Designing a nanobody against a DUF1843 domain-containing protein

The starting design is a nanobody that sits across the helices of its target, a DUF1843 domain-containing protein from Hyphomicrobiales. Every structure here, like every gain, loss or tie, is a computed estimate rather than a measurement.

Target sequence: MKKSQPVHPIVGTVSHATQTELQRLAMMMMQLDMAVAMAREKGLLEAQGTLELALAEARRARDRLLQ

Starting nanobody: QVQLVESGGGSVQAGGSLRLSCAASGNLNSDTMVGWFRQAPGKEREGVAALDLGVDSTYYADSVKGRFTVSLDNAKNTVYLQMNSLKPEDTALYYCAAIYFYRDEDTGAERSYSYWGQGTQVTVSA

Predicted structure:
Amino acid sequence: MKKSQPVHPIVGTVSHATQTELQRLAMMMMQLDMAVAMAREKGLLEAQGTLELALAEARRARDRLLQ
Amino acid sequence: QVQLVESGGGSVQAGGSLRLSCAASGNLNSDTMVGWFRQAPGKEREGVAALDLGVDSTYYADSVKGRFTVSLDNAKNTVYLQMNSLKPEDTALYYCAAIYFYRDEDTGAERSYSYWGQGTQVTVSA
């Protein structure tokens, strides 16, 4: 599989409620990325891995909103 | 390996404006999210704004909404943070980070990796 994921939603189909959820997920991904960086810096490999999985879950939730 | 370099920091009086730049050595594509973060002395690092390049979606922390704007210049591979109506409480070291999302071809798992700049100082005097 070389293609990572769909590129764009259909413009005009995203409600204000969906836009709000996308913004909340972006905030969550920012917070998780800070936590990943901290875990990596401190050599906490298990914590780093778990946080990276959570970041991937947040990205998948974002992808589902764009379908 | 991607390197991020922030620039545009400096000192300004309250009410002033600054524009920060985050220049990336690697391609900023639709599978990338760029975030701006800041850390004031003695405080935890916090998210300020983000740009999701895949859907042109932005996020702003409540404390900066209406004053800060994030944008992308594709030709220069650079993300900007326009900061208007600056306040002393905006004083901090500002960082950008680029989160790259990808799918592991062997397992099919979605993964990410991020790169961080070293920061640019913003100081707002009363």

Numbering runs sequentially along each chain, with no antibody scheme, and residues belong to the binder unless assigned to the target.

Met33, Ala50, Tyr59 and the framework residues Phe37, Arg45 and Trp116 cover a greasy patch around the target's Met27, Met29, Met30 and Met34. In the CDR2 loop, Asp52 forms salt bridges with target Arg59 and Arg62. From CDR3, Phe101 lies against target Met29, Leu55 and Arg59, while Ser114 hydrogen-bonds to target Asp33. Each design is compared with the parent sequence, the best one so far.

1. Problem: Gly54 in CDR2 just grazes target Arg62. What does p.Gly54Tyr do? Solution: The design ranks far worse and is dropped. Tyr54 reaches target His8, Arg62 and Leu66, but the nanobody shifts, and the salt bridge to target Arg59 passes from Asp52 to Asp31. The ring may fit only by displacing the binder.

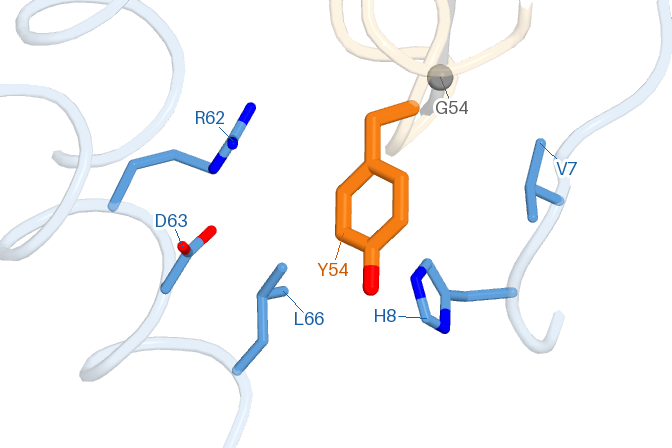
The swap p.Gly54Tyr near target His8, Arg62 and Leu66, with the old side chain gray, the new one orange and target residues blue. Throughout, dashed lines are the polar contacts of just the one model drawn; the text goes by what most predictions agree on, which may be fewer bonds.

2. Problem: Met33 in CDR1 lies against target Ala26, Met29 and Met30. In CDR3, Ile99 meets target Asp33 and Glu105 has no lasting partner. How do p.Met33Thr, p.Ile99His and p.Glu105Met fare together? Solution: They are computed to be strongly unfavorable, and the model cannot place the binder reliably. Making two hydrophobic contact residues more polar is a plausible cause, though no single swap can be blamed.

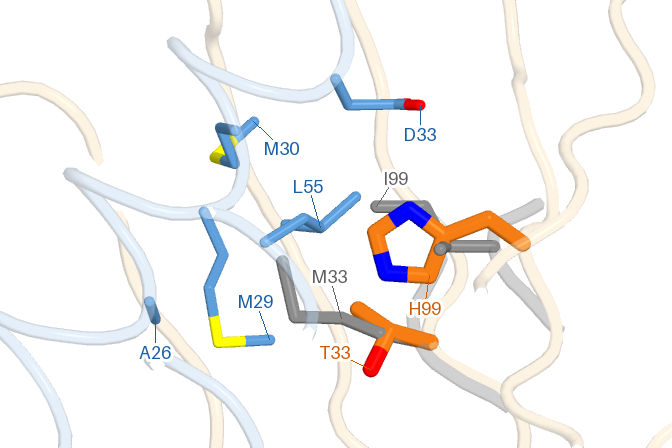
The swaps p.Met33Thr and p.Ile99His with target Ala26, Met29, Met30 and Asp33.

3. Problem: Phe101 touches target Met29, Leu55 and Arg59. Glu110, also in CDR3, rests on target Arg60, near the like charge of target Asp63. What follows from p.Phe101Pro and p.Glu110Leu? Solution: The design is far inferior by the score, with no dependable binding arrangement. Proline removes the aromatic ring and constrains the backbone, which may outweigh any relief of charge repulsion.

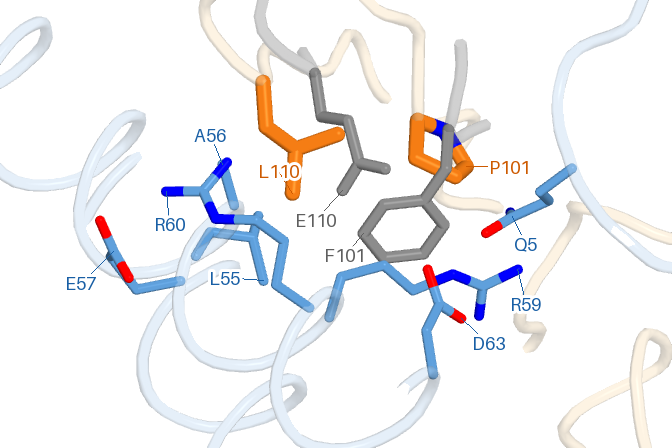
The swaps p.Phe101Pro and p.Glu110Leu, overlaid on the earlier pose, near target Leu55, Arg59 and Arg60.

4. Problem: Ser57 in CDR2 only brushes target Leu22. How does p.Ser57Lys compare? Solution: It ranks better and becomes the parent sequence. Lys57 now lies against target Leu22, probably because its long hydrocarbon stem spans a gap that serine cannot. Tyr59 also meets that leucine, leaving target Met27 and Met30, while Asp52 and Val55 close against target Arg62.

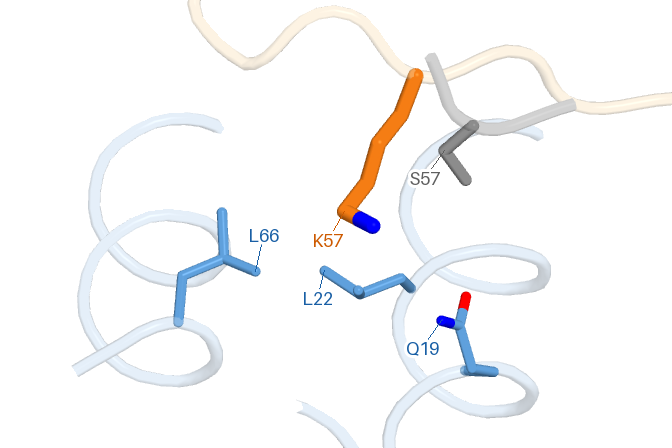
The swap p.Ser57Lys with target Gln19, Leu22 and Leu66.

5. Problem: Ala97, at the base of CDR3, scarcely reaches target Asp33. What happens with p.Ala97His? Solution: By the model, this design is much less likely to bind. His97 hydrogen-bonds to target Asp33, but Lys57 leaves target Leu22, and Asp52 and Val55 lose their close fit with target Arg62. The added bulk seems to buy one local bond at the expense of CDR2.

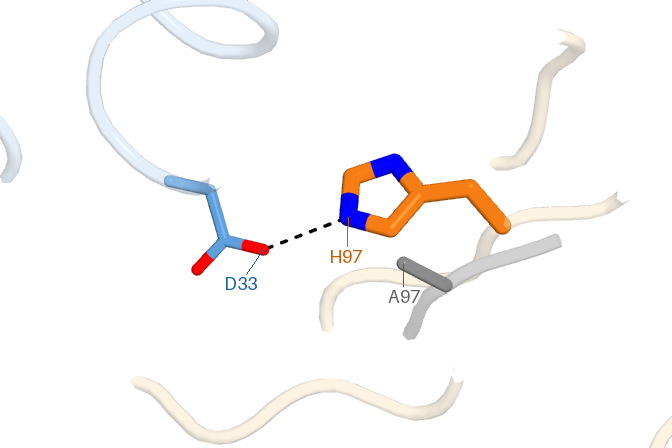
The swap p.Ala97His beside target Asp33.

6. Problem: Asp52 forms a salt bridge with target Arg62, and Ala97 skims target Asp33. What comes of p.Asp52Asn with p.Ala97Thr? Solution: The pair ranks far worse, and the binder's placement becomes uncertain. Neutral asparagine cannot keep the salt bridge, and threonine may crowd the base of CDR3. Either could be responsible.

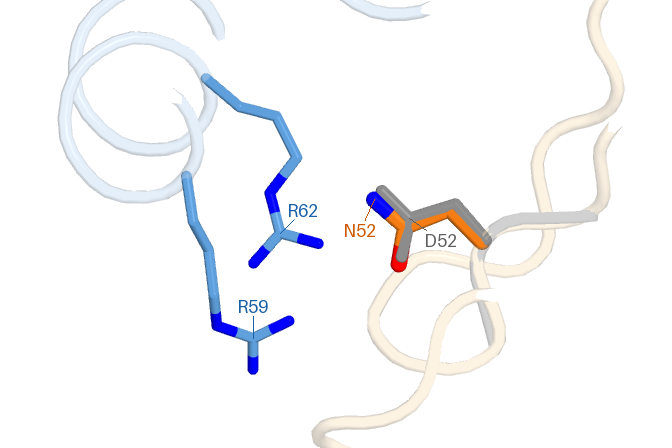
The swap p.Asp52Asn, overlaid on the earlier pose, with target Arg59 and Arg62.

7. Problem: In CDR2, Val55 contacts target Arg62 and Leu66, and Tyr59 covers target Leu22, Gln23 and Ala26. Ala109 in CDR3 has no regular contact. Where do p.Val55Glu, p.Tyr59Trp and p.Ala109Pro lead? Solution: The combination is computed to be highly unfavorable, and no trustworthy complex emerges. A charge beside leucine, a larger ring and a stiffer loop are all possible causes.

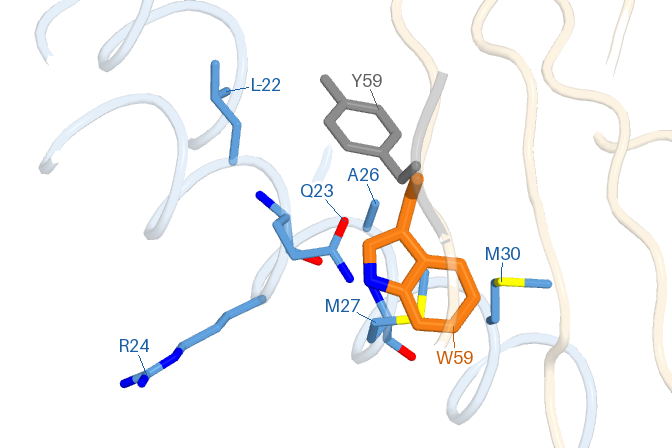
The swap p.Tyr59Trp, overlaid on the earlier pose, near target Leu22, Gln23 and Ala26.

8. Problem: Phe101 now nestles among target Met29, Leu55, Ala56 and Arg59, while Glu110 forms a salt bridge with target Arg60. What about p.Phe101Gln and p.Glu110Tyr? Solution: By the score, the design is greatly inferior. The model finds no convincing fit, perhaps because a hydrophobic anchor and a charge pair disappear together.

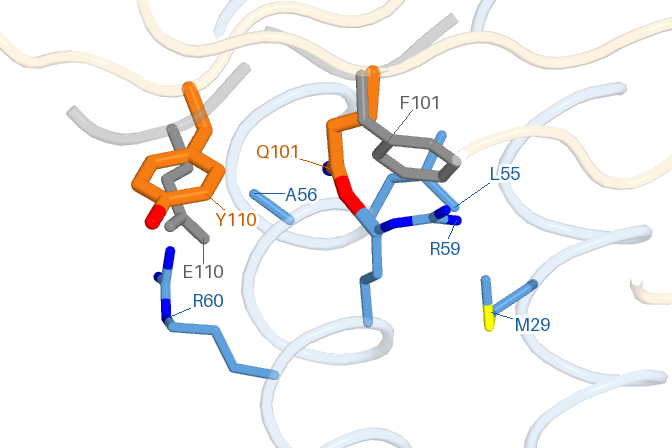
The swaps p.Phe101Gln and p.Glu110Tyr with target Met29, Leu55, Arg59 and Arg60.

9. Problem: Asp31 in CDR1 makes a salt bridge with target Arg59. How does p.Asp31Asn affect the ranking? Solution: It ranks about the same, and the parent sequence stays. Asn31 makes only glancing contact with the arginine, so this bridge appears to contribute little, perhaps because water competes for both charges.

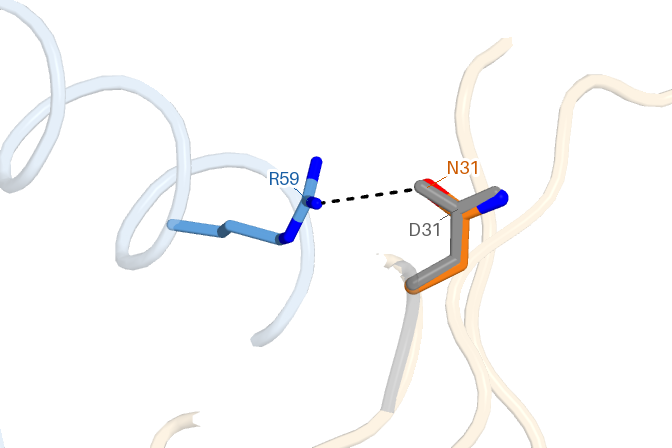
The swap p.Asp31Asn beside target Arg59.

10. Problem: Ala50 in CDR2 touches target Met30, Lys57 touches target Leu22, and Phe101 occupies its site by target Met29 and Leu55. What results from p.Ala50Lys, p.Lys57Glu and p.Phe101Met? Solution: Binding is far less likely by the model, which cannot settle on an orientation. Lysine may be too long and too charged for the methionine patch, but the charge reversal and the missing ring could matter as much.

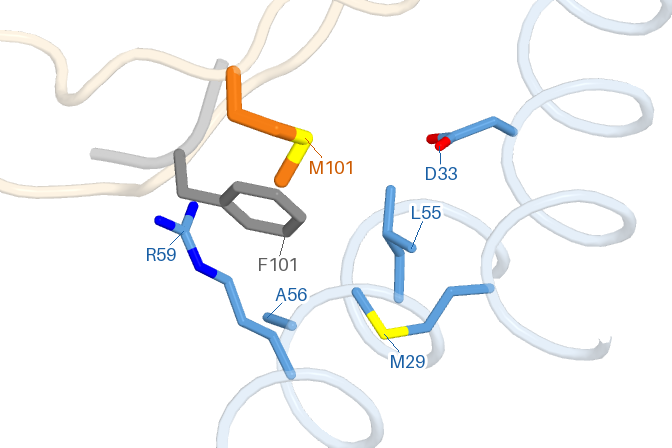
The swap p.Phe101Met among target Met29, Leu55, Ala56 and Arg59.

11. Problem: Asp31 and Asp52 pair with target Arg59 and Arg62 respectively, and Ser114 hydrogen-bonds to target Asp33. How do p.Asp31Glu, p.Asp52Asn and p.Ser114Asp perform? Solution: They rank far worse, leaving the complex poorly defined. Asp114 would put a negative charge next to target Asp33, and position 52 again loses its charge, so unsuitable electrostatics is a reasonable guess.

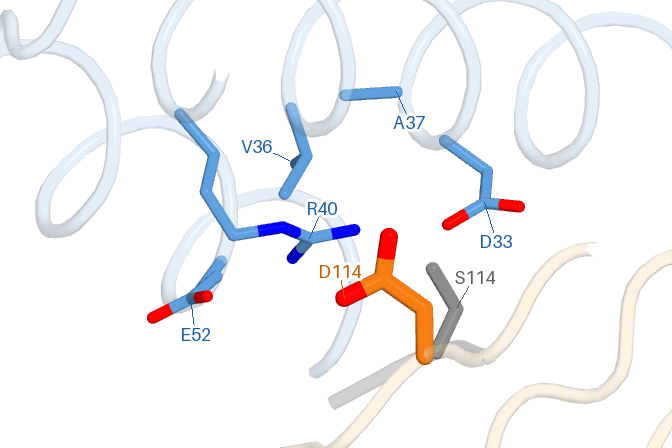
The swap p.Ser114Asp, overlaid on the earlier pose, near target Asp33, Arg40 and Glu52.

12. Problem: Gly54 lightly touches target Arg62. Ser112 in CDR3 hydrogen-bonds to the backbone of target Glu52 and contacts target Leu55. What do p.Gly54Asn and p.Ser112Gln bring? Solution: The result is computed to be very unfavorable. Gln112 keeps serine's contacts and Asn54 hydrogen-bonds to target Arg62, but Asp52 no longer fits snugly against that arginine. Together with the tyrosine result, this suggests that the loop needs glycine's size or flexibility, although Gln112 may share the blame.

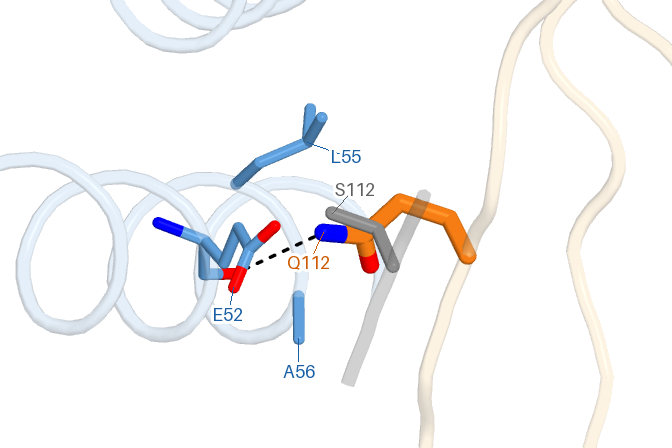
The swap p.Ser112Gln with target Glu52, Leu55 and Ala56.

13. Problem: Lys57 leans on target Leu22, and Phe101 on target Met29, Leu55, Ala56 and Arg59. What is the effect of p.Lys57Ser with p.Phe101Trp? Solution: The design is roughly level by the score, so the parent sequence stands. The binder shifts, Ser57 only skims its neighbors, and Trp101 holds target Leu55 and Arg59. Since serine alone ranks below lysine, tryptophan seems to make up the difference, suggesting that this site accepts another aromatic ring.

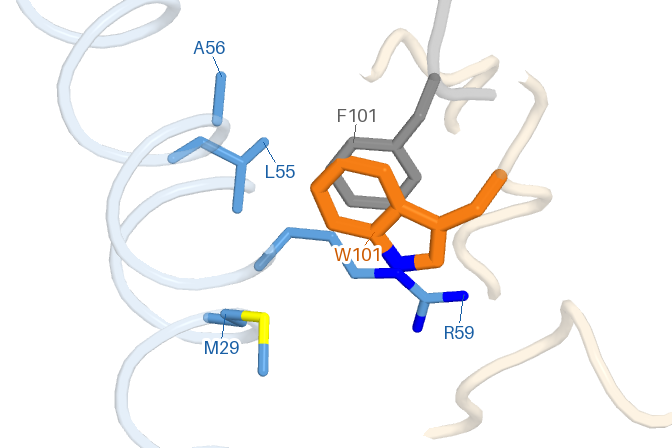
The swap p.Phe101Trp among target Met29, Leu55, Ala56 and Arg59.

14. Problem: Val55 meets target Arg62 and Leu66, and Tyr59 meets target Leu22, Gln23 and Ala26. How does the design respond to p.Val55Gly and p.Tyr59Val? Solution: It is much less likely to bind, by the model, and its position on the target is unresolved. Both side chains shrink, which probably strips CDR2 of useful contact surface.

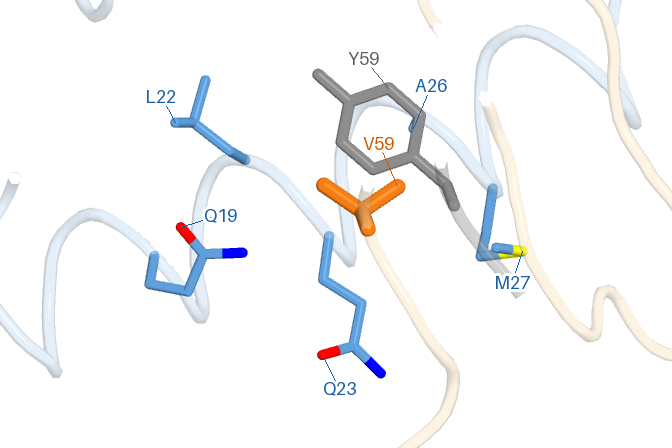
The swap p.Tyr59Val near target Leu22, Gln23 and Ala26.

15. Problem: Arg103 in CDR3 has no consistent partner, while Ser112 contacts target Leu55 and bonds to the backbone of target Glu52. What should we expect from p.Arg103Tyr and p.Ser112Ala? Solution: The design is superior by the score, and both swaps enter the parent sequence. Ala112 loses the hydrogen bond but keeps the leucine contact, and Tyr103 finds no lasting partner. Glu110 gains contact with target Ala56 and a salt bridge to target Arg59. The loop may sit more comfortably, but neither swap can be credited alone.

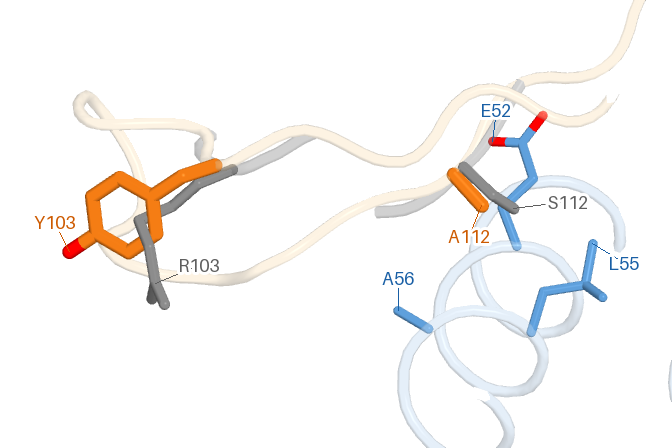
The swaps p.Arg103Tyr and p.Ser112Ala with target Glu52, Leu55 and Ala56.

16. Problem: Val55 touches target Arg62 and Leu66, Ala112 touches target Leu55, and Tyr113 in CDR3 rests against target Arg40. How do p.Val55Leu, p.Ala112Tyr and p.Tyr113Lys rank? Solution: They rank worse and are not kept. Leu55 additionally reaches target Val11 and Leu22, and Tyr112 reaches target Glu52, but Lys113 has no stable contact. Ser30 and Asp31 lose their bonds to target Arg59, which now pairs with Asp52. The extra bulk may disturb more than it adds.

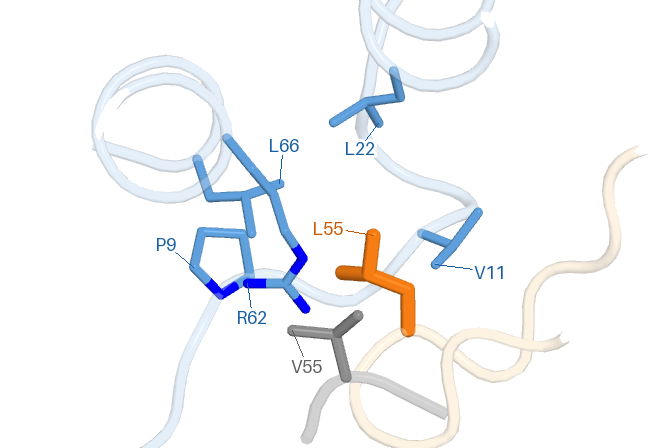
The swap p.Val55Leu with target Val11, Leu22, Arg62 and Leu66.

17. Problem: Thr32 in CDR1 and Glu105 in CDR3 make no persistent contact, and Tyr113 lies against target Arg40. What happens with p.Thr32Val, p.Glu105Arg and p.Tyr113Arg? Solution: The set is computed to be favorable and is carried forward. Arg113 forms a salt bridge with target Glu52, and the backbone of Ser114 hydrogen-bonds to the same residue, while Ala112 leaves target Leu55. Val32 and Arg105 remain without steady partners, so the new charge pair is the likeliest explanation, though it is not tested alone.

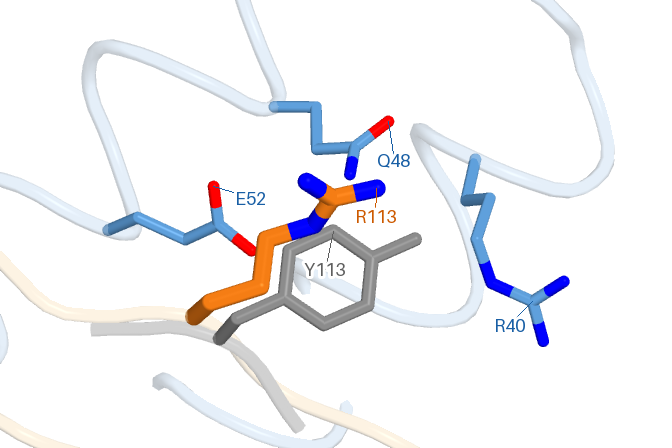
The swap p.Tyr113Arg with target Arg40, Gln48 and Glu52.

Design 17 is the best overall, ranking far better than the start, with a confidently predicted interface. It carries p.Thr32Val, p.Ser57Lys, p.Arg103Tyr, p.Glu105Arg, p.Ser112Ala and p.Tyr113Arg.

Final nanobody: QVQLVESGGGSVQAGGSLRLSCAASGNLNSDVMVGWFRQAPGKEREGVAALDLGVDKTYYADSVKGRFTVSLDNAKNTVYLQMNSLKPEDTALYYCAAIYFYYDRDTGAERARSYWGQGTQVTVSA

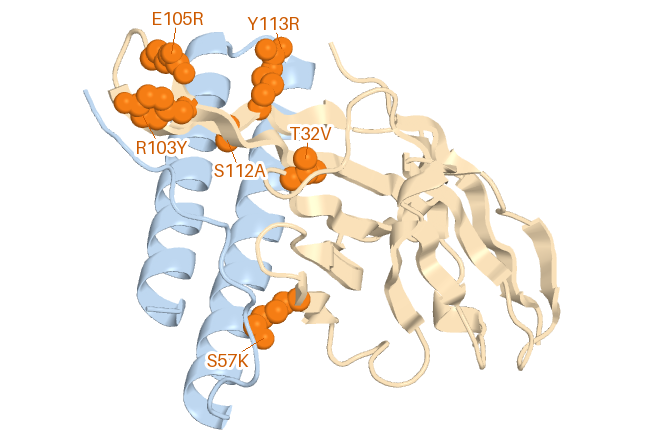
The whole final complex, with the target pale blue, the binder pale orange and side chains that differ from the start as orange spheres.

What does this target want from a binder? The predictions favor a hydrophobic center, with Met33, Phe37, Ala50 and Trp116 over the target's methionines, and Ile99 and an aromatic ring at 101 by target Leu55. In CDR2, they favor a long side chain such as Lys57 alongside Tyr59 on target Leu22, and Val55 against target Leu66. Around this center, the preferred designs match charges: Asp52 with target Arg62, Glu110 with target Arg60, and Arg113 with target Glu52. Neutral Ser114 supplies a hydrogen bond to target Asp33, whereas the charge on Asp31 appears dispensable.

The predictions disfavor bulk at Gly54 and Ala97, even when it adds contacts. Less certainly, because those swaps come in groups, they also argue against removing the ring at 101, neutralizing Asp52, trimming Val55 and Tyr59, pushing a charge into the methionine patch, or placing an acid beside target Asp33.